Designing a minibinder for a phage ParB/Sulfiredoxin domain protein

The target is a ParB/Sulfiredoxin domain-containing protein from an unclassified Caudoviricetes phage, and the sequence used may be a single domain of it. Its site is largely helical, with an exposed loop in the middle and further loops and strands to one side. The binder has 77 residues in three helices. All structures here are computed, and every change in binding reflects a model's assessment of the predicted interface, not a measurement.

Target sequence: MLDPLTIDPKELGFSWVDETGKYRCWMTERMNRYAERYLKPIVIEVDHDYAKHIFRACGIEQHRLLRITPQVIAQRPVLYVELGDGSHKLVDGNHRYLKASLLGWKDVPAYLFKKKLADDFELDIPPHMNEKCKQHIPSFSGIR

Starting binder: MSLDDKSPEELKEVVIAQISRNLEILARVRAARGQDASPEEYRDRAEIFREEAERFWDSLSEEDRDLAIEIVKRFLD

Predicted starting complex, target first:
Amino acid sequence: MLDPLTIDPKELGFSWVDETGKYRCWMTERMNRYAERYLKPIVIEVDHDYAKHIFRACGIEQHRLLRITPQVIAQRPVLYVELGDGSHKLVDGNHRYLKASLLGWKDVPAYLFKKKLADDFELDIPPHMNEKCKQHIPSFSGIR
Amino acid sequence: MSLDDKSPEELKEVVIAQISRNLEILARVRAARGQDASPEEYRDRAEIFREEAERFWDSLSEEDRDLAIEIVKRFLD
Repeated sequence: MLDPLTIDPKELGFSWVDETGKYRCWMTERMNRYAERYLKPIVIEVDHDYAKHIFRACGIEQHRLLRITPQVIAQRPVLYVELGDGSHKLVDGNHRYLKASLLGWKDVPAYLFKKKLADDFELDIPPHMNEKCKQHIPSFSGIR
Repeated sequence: MSLDDKSPEELKEVVIAQISRNLEILARVRAARGQDASPEEYRDRAEIFREEAERFWDSLSEEDRDLAIEIVKRFLD
């Protein structure tokens, strides 16, 4: 069990408070290293409604959207995790996904982390720590 | 409440507000990661982020300002 308050802050990645009010966090730098070695990219659909949700719900830096090139989008797959209810979450590459939507792309490359694999990279946060973690980063983690 | 009905000046304010919100989120992330460099001099921290967002806007070319407006129109409308 990893404690987010004792982990080197540089190892933390994407953080998100889900619909149930639970703080969740994935170690996205480790996920990227794993995926580059062991996974083959797939394509995922660019859904404009999902892009609007990302823009509204996450900390999106406009200067990054201005500078992302089509080559970067094509060459650096986003991280896409399967959640326990069968839905999916973008945990890395929010800016690339948004830029692709602006450019009219139909899909982007992604690494899919199915639920069992994604759990290996999710921090196991005890329920009593939930509110303390939310006070730190309740809705944003997409600095990368 | 369509952004298509807004003047260029009103659209500028929408962009600046979105940038200001993003700067506040980024400051919270940096603080949580032990990288807290945010000054705490004002009674209202929103004012600091607003001023920074205005400086960012002022630094943009006309082309980049047009794109920034397009971004908010596509994602917030």

At the start, the binder's first helix lies along the target's Gly59 and Ile60 and reaches toward its His136 and Phe140. The third helix sets Ile71 and Phe75 against a mostly nonpolar target patch around Phe55 and Leu102. Each candidate is made from the working design, the best so far, and compared with it. Edited residues always belong to the binder, and the partners they contact belong to the target.

The first candidate is Phe56Ile, in the second helix, where the phenylalanine rests against the target's His63. The complex is predicted to bind less tightly than the starting design. Ile56 finds no lasting partner, and the binder's Asn22 loses its packing on Gly59. The shorter, branched side chain probably cannot reach the histidine as the ring does.

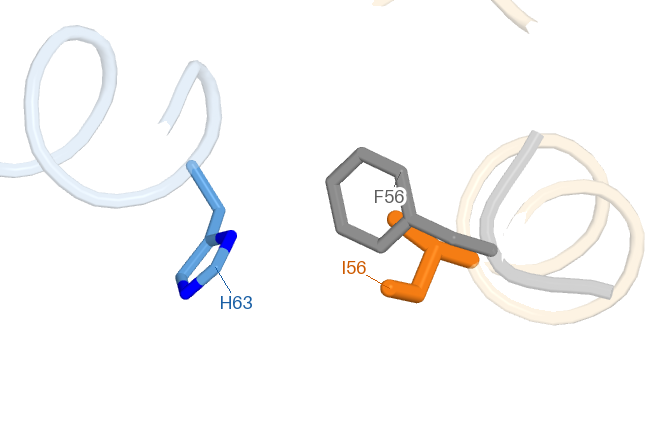
Phe56Ile beside target His63, with the old side chain gray, the new one orange and target residues blue. These views use one predicted model apiece and draw its polar contacts as dashes; the discussion ignores those that don't recur across predictions.

The next candidate combines Asn22Asp, Pro39Phe and Ala68Leu. Asn22 packs on the target's Gly59 and Ile60 and hydrogen-bonds to the Ile60 backbone, while Pro39 and Ala68 have no consistent partners. This set is predicted to outperform the starting design and becomes the working design. Asp22 keeps the asparagine's contacts and adds a hydrogen bond to Gln62, Phe39 meets His136, and Leu68 lies against Gln62 and Leu66. The larger nonpolar side chains plausibly fill empty space, though the gain cannot be assigned to any one edit.

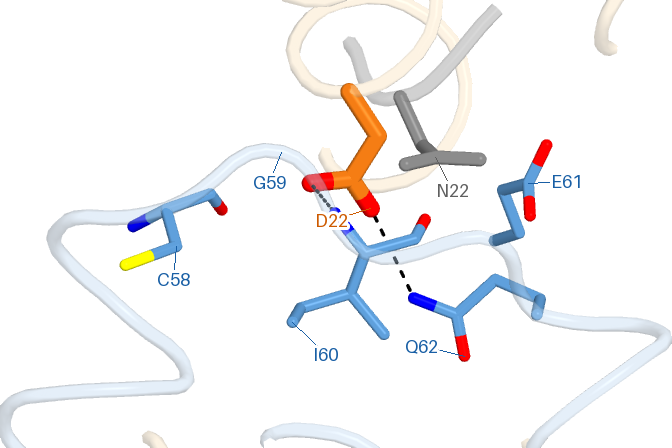
Asn22Asp beside the target stretch from Cys58 to Gln62.

Ala32His, Arg74Ser and Phe75Leu come next. Ala32 has no stable contact in the working design, Arg74 engages the target's His48, Ser101 and Leu102, and Phe75 sits among His48, Ala51, Lys52, Phe55, Leu98, Ser101 and Leu102. Predicted binding deteriorates, and the binder adopts a different pose. Ser74 loses touch, Leu75 moves to His128, and His32 settles near Pro9, Gly13 and Met27. Shrinking two adjacent side chains may release the third helix from its patch.

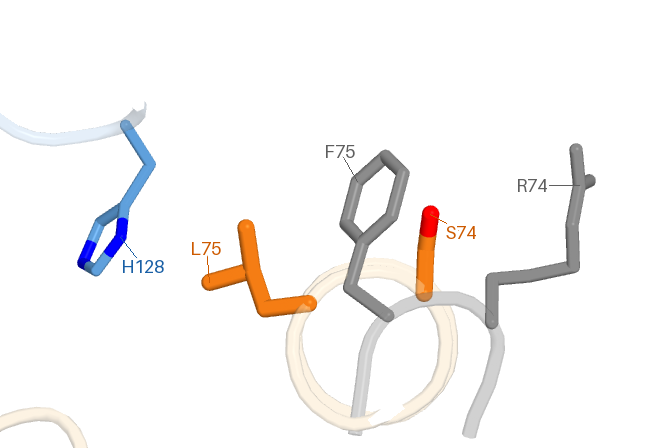
Phe75Leu and Arg74Ser near target His128, with the old binder laid onto the new pose.

Another candidate carries Leu26Arg, Arg28Phe and Phe56Asp. Leu26 touches the target's Gly59 and Glu61, Arg28 bonds to the Gln135 backbone and lies on His136, and Phe56 covers Gln62 and His63. The model rates the combination as affinity-reducing. Arg26 forms a salt bridge with Glu61 and Phe28 finds Phe140, but Asp56 contacts nothing reliably and the binder's Asp22 loses its bond to Ile60. The lost backbone bonds and ring packing may outweigh the new charge pair.

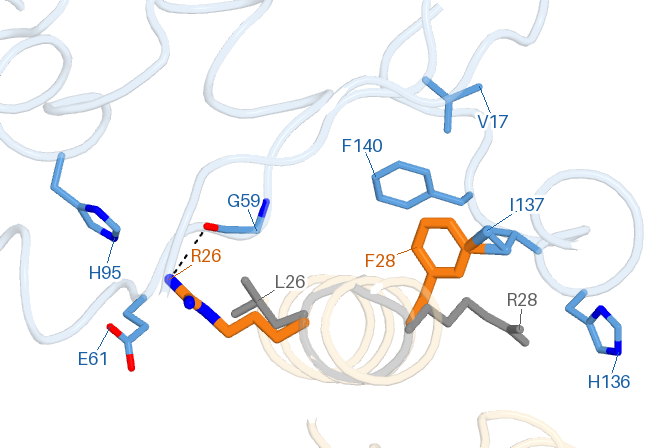
Arg28Phe and Leu26Arg with target Gly59, Glu61, His136 and Phe140.

Asp22Leu, Ile25Gln and Arg43Thr alter the aspartate that bonds to the target's Ile60 and Gln62, an isoleucine lying on Gly59, and an arginine that only grazes Gln135. This variant is predicted to bind far less tightly than the working design. The model cannot place it reliably, so its contacts are unknown. Leucine has no side-chain group able to take over the aspartate's hydrogen bonds, which is one likely cost.

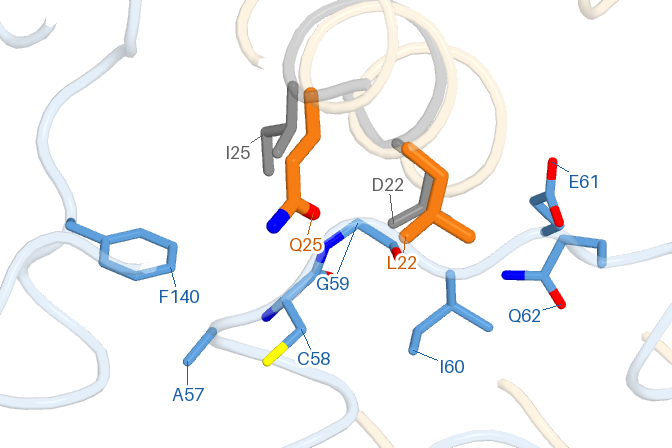
Asp22Leu and Ile25Gln overlaid on the earlier pose, by target Gly59, Ile60, Gln62 and Phe140.

The following candidate has Arg28Trp, Arg33Asp and Asp77Glu. Arg28 and Arg33 bond to the target backbone at Gln135 and Gly13 respectively, and Asp77 uses its own backbone to bond to Lys52. In the prediction it underperforms the working design. Trp28 has no persistent partner, Asp33 turns to a salt bridge with Arg144, and Glu77 keeps the Lys52 bond. The binder's Arg74 also loses its bond to Ser101. Long hydrogen-bond donors seem better suited to the exposed target backbone than these replacements at 28 and 33.

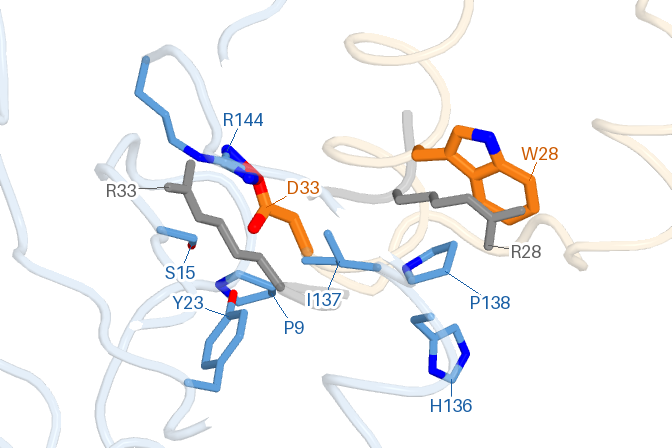
Arg33Asp and Arg28Trp with target Ser15, Tyr23, His136 and Arg144.

Leu26Ala, Arg74His and Phe75His change the leucine on the target's Gly59 and Glu61 and the pair that faces His48, Ser101 and Leu102. Computed binding falls sharply, and no dependable pose emerges. A polar histidine may be a poor substitute for Phe75 among nonpolar neighbors, but this candidate cannot separate the edits.

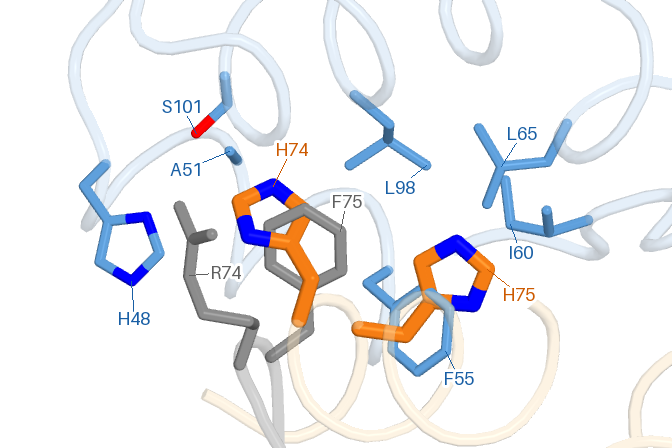
Phe75His and Arg74His overlaid on the earlier pose, by target His48, Phe55, Leu98 and Ser101.

Leu68Arg changes only the leucine lying against the target's Gln62 and Leu66. It is predicted to be strongly affinity-reducing, leaving no trustworthy arrangement of the complex. Since the starting design accommodates alanine here, lost packing is unlikely to be the whole story. A long, charged side chain probably fits badly beside Leu66.

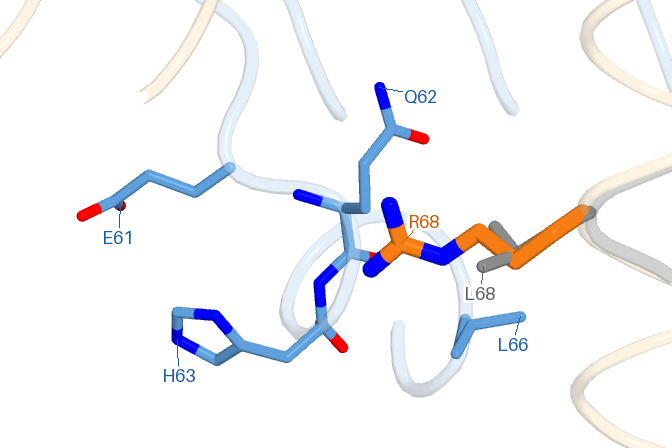
Leu68Arg overlaid on the earlier pose, by target Glu61, Gln62, His63 and Leu66.

Next are Ile25Glu, Glu40Gln and Phe75Leu. Ile25 lies on the target's Gly59, Glu40 just brushes His136, and Phe75 occupies the patch around Phe55. The modelled complex binds much less tightly, with no settled pose. Placing a charge against the loop and removing the aromatic ring are both plausible causes.

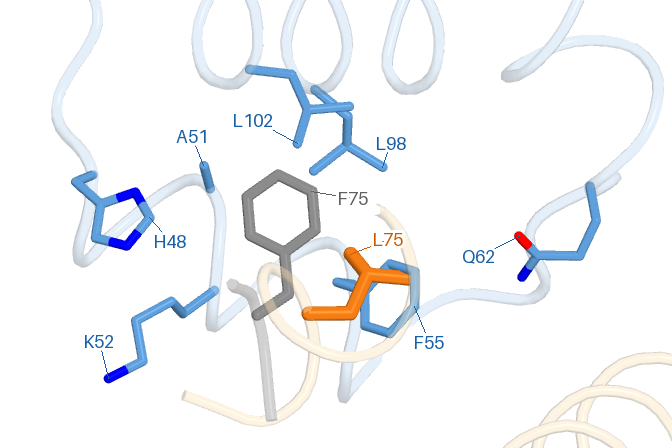
Phe75Leu overlaid on the earlier pose, by target Ala51, Phe55, Leu98 and Leu102.

Asp22Ser, Ile25Ala and Phe39Leu shrink the side chains that meet the target's Gly59 to Gln62 stretch and its His136. The set is expected to underperform the working design. Ser22 retains the Ile60 backbone bond but not the packing or the Gln62 bond, Ala25 touches Phe140, and Leu39 drops out of contact. A small polar residue at 22 apparently preserves the central hydrogen bond, while the trimmed surface fits less closely.

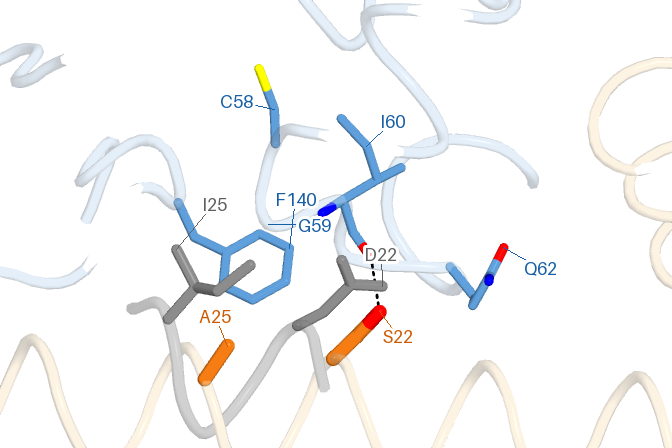
Asp22Ser and Ile25Ala with target Gly59, Ile60, Gln62 and Phe140.

Arg21Tyr, Asp22Val and Arg43Asn replace an arginine bonded to the target's Arg56 backbone, the aspartate at Ile60, and the arginine on the fringe of Gln135. Predicted binding deteriorates greatly, and the binder's position is uncertain. Valine cannot supply a side-chain hydrogen bond, and tyrosine may not reproduce the arginine's.

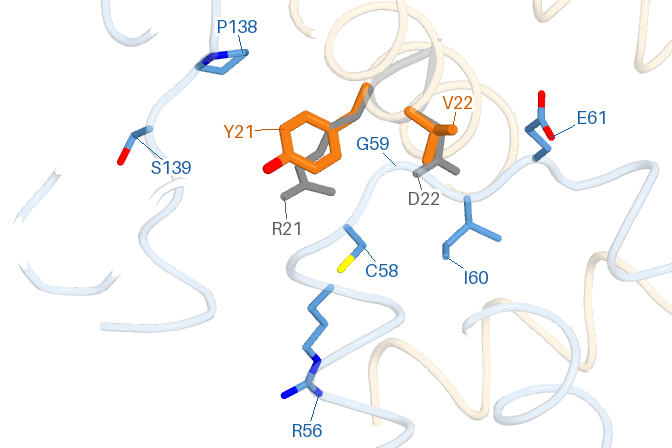
Asp22Val and Arg21Tyr overlaid on the earlier pose, by target Arg56, Gly59 and Ile60.

Asp22Glu, Phe39Leu and Arg43Lys each preserve the side chain's general character, at positions facing the target's Ile60 and Gln62, His136, and, marginally, Gln135. The model finds them severely affinity-reducing and offers no credible pose. Glutamate keeps the charge, but its extra carbon may carry the carboxylate past the Ile60 backbone.

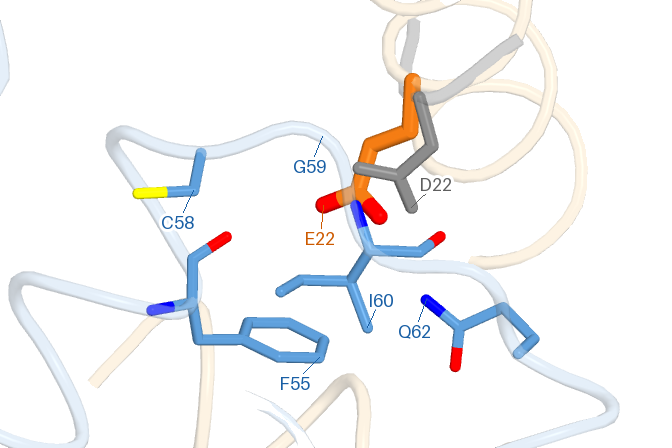
Asp22Glu overlaid on the earlier pose, by target Phe55, Gly59, Ile60 and Gln62.

Ile25Val, Arg33Lys and Asp64Ser modify residues touching the target's Gly59, Gly13 and Leu66 respectively. This variant is predicted to bind far more weakly and cannot be positioned with confidence. Each edit shortens a contacting side chain, but the known contacts do not explain so large a drop.

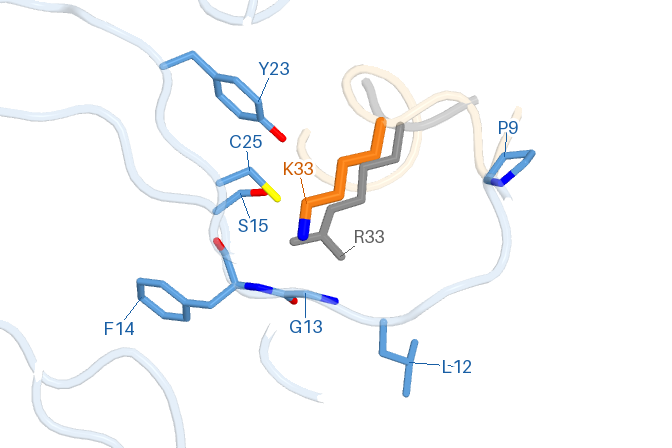
Arg33Lys overlaid on the earlier pose, by target Leu12, Gly13, Phe14 and Ser15.

Another set is Asp22Glu, Phe56Leu and Leu60Ile. Asp22 holds the target's Ile60 and Gln62, Phe56 lies on Gln62 and His63, and Leu60 hardly reaches Leu66. It underperforms the working design by a wide predicted margin, with no reliable pose. Glu22 has now fared badly with different companions, which strengthens the suspicion about its length, although losing Phe56 may contribute too.

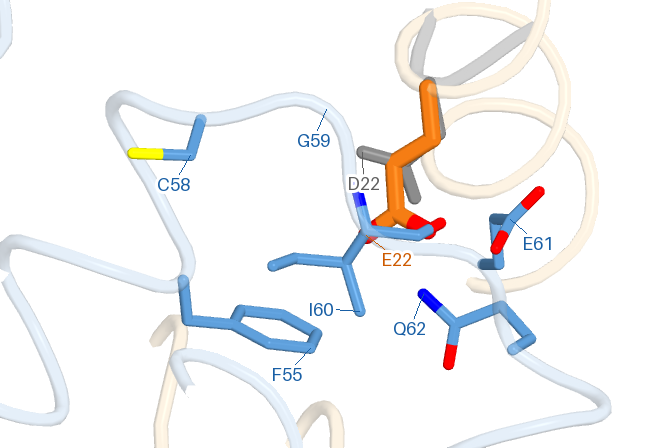
Asp22Glu overlaid on the earlier pose, by target Phe55 and the stretch from Cys58 to Gln62.

Arg74His is then tested alone. The arginine packs on the target's Leu102 and bonds to the Ser101 backbone, while its own backbone bonds to His48. Predicted binding improves, and this becomes the working design. His74 packs against all three and hydrogen-bonds to both the backbone and side chain of Ser101. The binder's Phe75 gives up His48 and Leu102, while Ile25 gains Cys58 and Ala31 gains His136. A compact polar ring seems to suit this rim, suggesting that the earlier set containing it suffered from Leu26Ala, Phe75His or the combination.

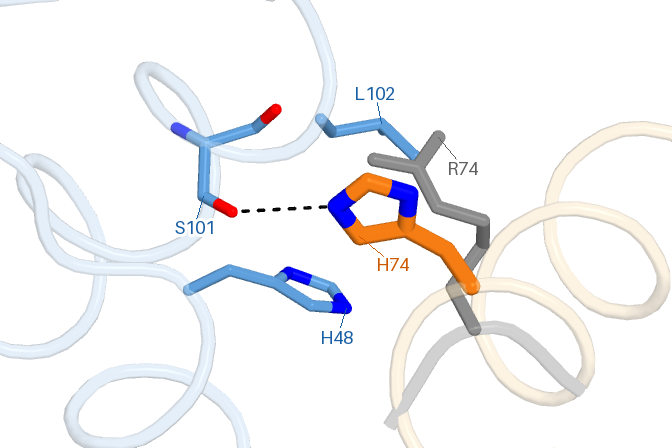
Arg74His with target His48, Ser101 and Leu102.

Arg28Met, Arg33His and His74Trp follow. Arg28 now bonds to the target's His136 backbone, Arg33 bonds to the Glu11 backbone and touches Cys25, and His74 holds Ser101. The edits are computed to be heavily affinity-reducing, and the pose is unresolved. Methionine cannot donate the arginine's hydrogen bond, histidine has less reach, and tryptophan may be too bulky for the rim.

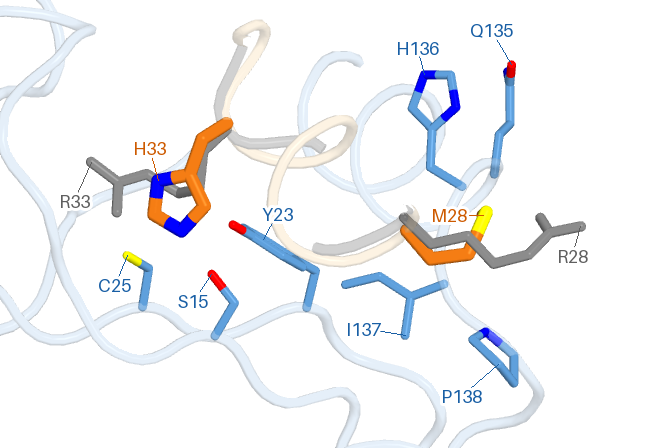
Arg33His and Arg28Met overlaid on the earlier pose, by target Tyr23, Cys25, His136 and Pro138.

Leu26Arg by itself replaces a leucine that now touches only the target's Gly59. The complex is predicted to bind less tightly than the working design. Arg26 keeps Gly59 and forms a salt bridge with Glu61, while the binder's Ala31 loses His136. An exposed charge pair may gain little over contact with water, and the helix may shift to accommodate it.

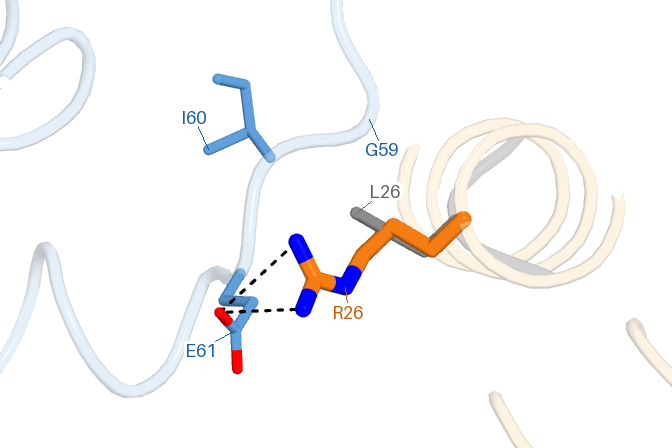
Leu26Arg with target Gly59, Ile60 and Glu61.

Leu26Arg is also tried with Val29Lys and Val72Asn. Leu26 lies on the target's Gly59, Val29 scarcely meets Ser15 and Ile137, and Val72 only skims Phe55. This set is predicted to outperform the working design and replaces it. Arg26 adds a bond to the Gly59 backbone alongside its Glu61 salt bridge. Lys29 bonds to the Ser15 backbone and lies on Ile137. Asn72 packs on Phe55 and bonds to Gln62, which the binder's Asp22 releases. Because Arg26 alone is unfavorable, the gain probably depends on one or both of the former valine positions reaching polar partners.

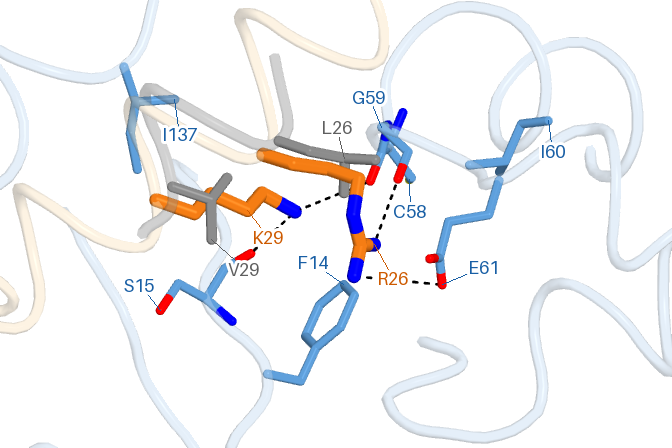
Leu26Arg and Val29Lys with target Ser15, Gly59, Glu61 and Ile137.

Asp22Thr, Lys29Val and Ile71Ala change the residues bonded to the target's Ile60 and Ser15 backbones and the isoleucine packed among Phe55, Leu65 and Leu102. Modelled binding deteriorates steeply, with no convincing pose. Valine at 29 is tolerated in earlier designs, so suspicion falls more on the branched threonine and on the gap alanine would leave in the nonpolar patch.

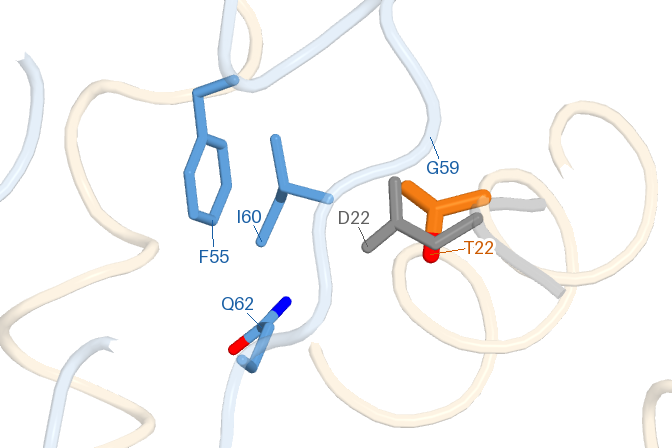
Asp22Thr overlaid on the earlier pose, by target Phe55, Gly59, Ile60 and Gln62.

The best design overall carries Asn22Asp, Leu26Arg, Val29Lys, Pro39Phe, Ala68Leu, Val72Asn and Arg74His. It is predicted to bind far better than the start, with a confidently modelled interface, although its Phe39 no longer makes a steady target contact.

Final binder: MSLDDKSPEELKEVVIAQISRDLEIRARKRAARGQDASFEEYRDRAEIFREEAERFWDSLSEEDRDLLIEINKHFLD

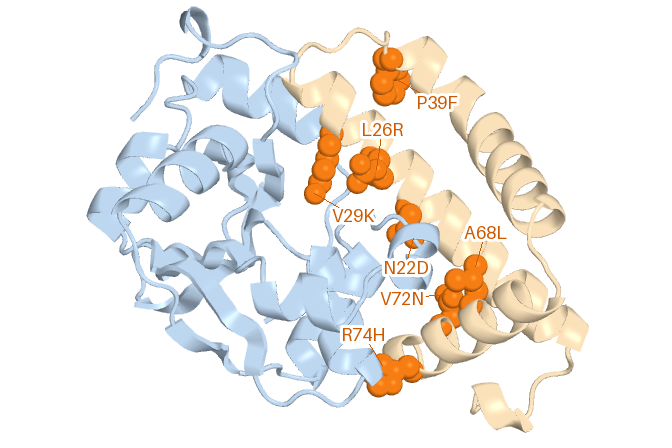
The final complex, with the target pale blue, the binder pale orange and side chains that differ from the start as orange spheres.

The predictions favor a binder that covers the target's nonpolar patch while hydrogen-bonding to its exposed backbone. On the third helix, that means Ile71 and aromatic Phe75 against the target's Phe55 and Leu102, Leu68 on its Leu66, and His74 at its Ser101. The second helix does best with Phe56 on the target's His63. On the first helix, the predictions favor a short polar residue at 22, with aspartate in the best design, bonded to the target's Ile60 backbone, along with isoleucine at 25 and arginines at 28 and 33. Arg26 is favored only in the company of Lys29 and Asn72.

They disfavor a longer, branched or nonpolar residue at 22, arginine at 68, and replacing the phenylalanines at 56 and 75. Only Phe56Ile and Leu68Arg isolate those warnings, and the rest are inferred from combined edits. A new salt bridge alone is not enough to improve predicted binding at this site.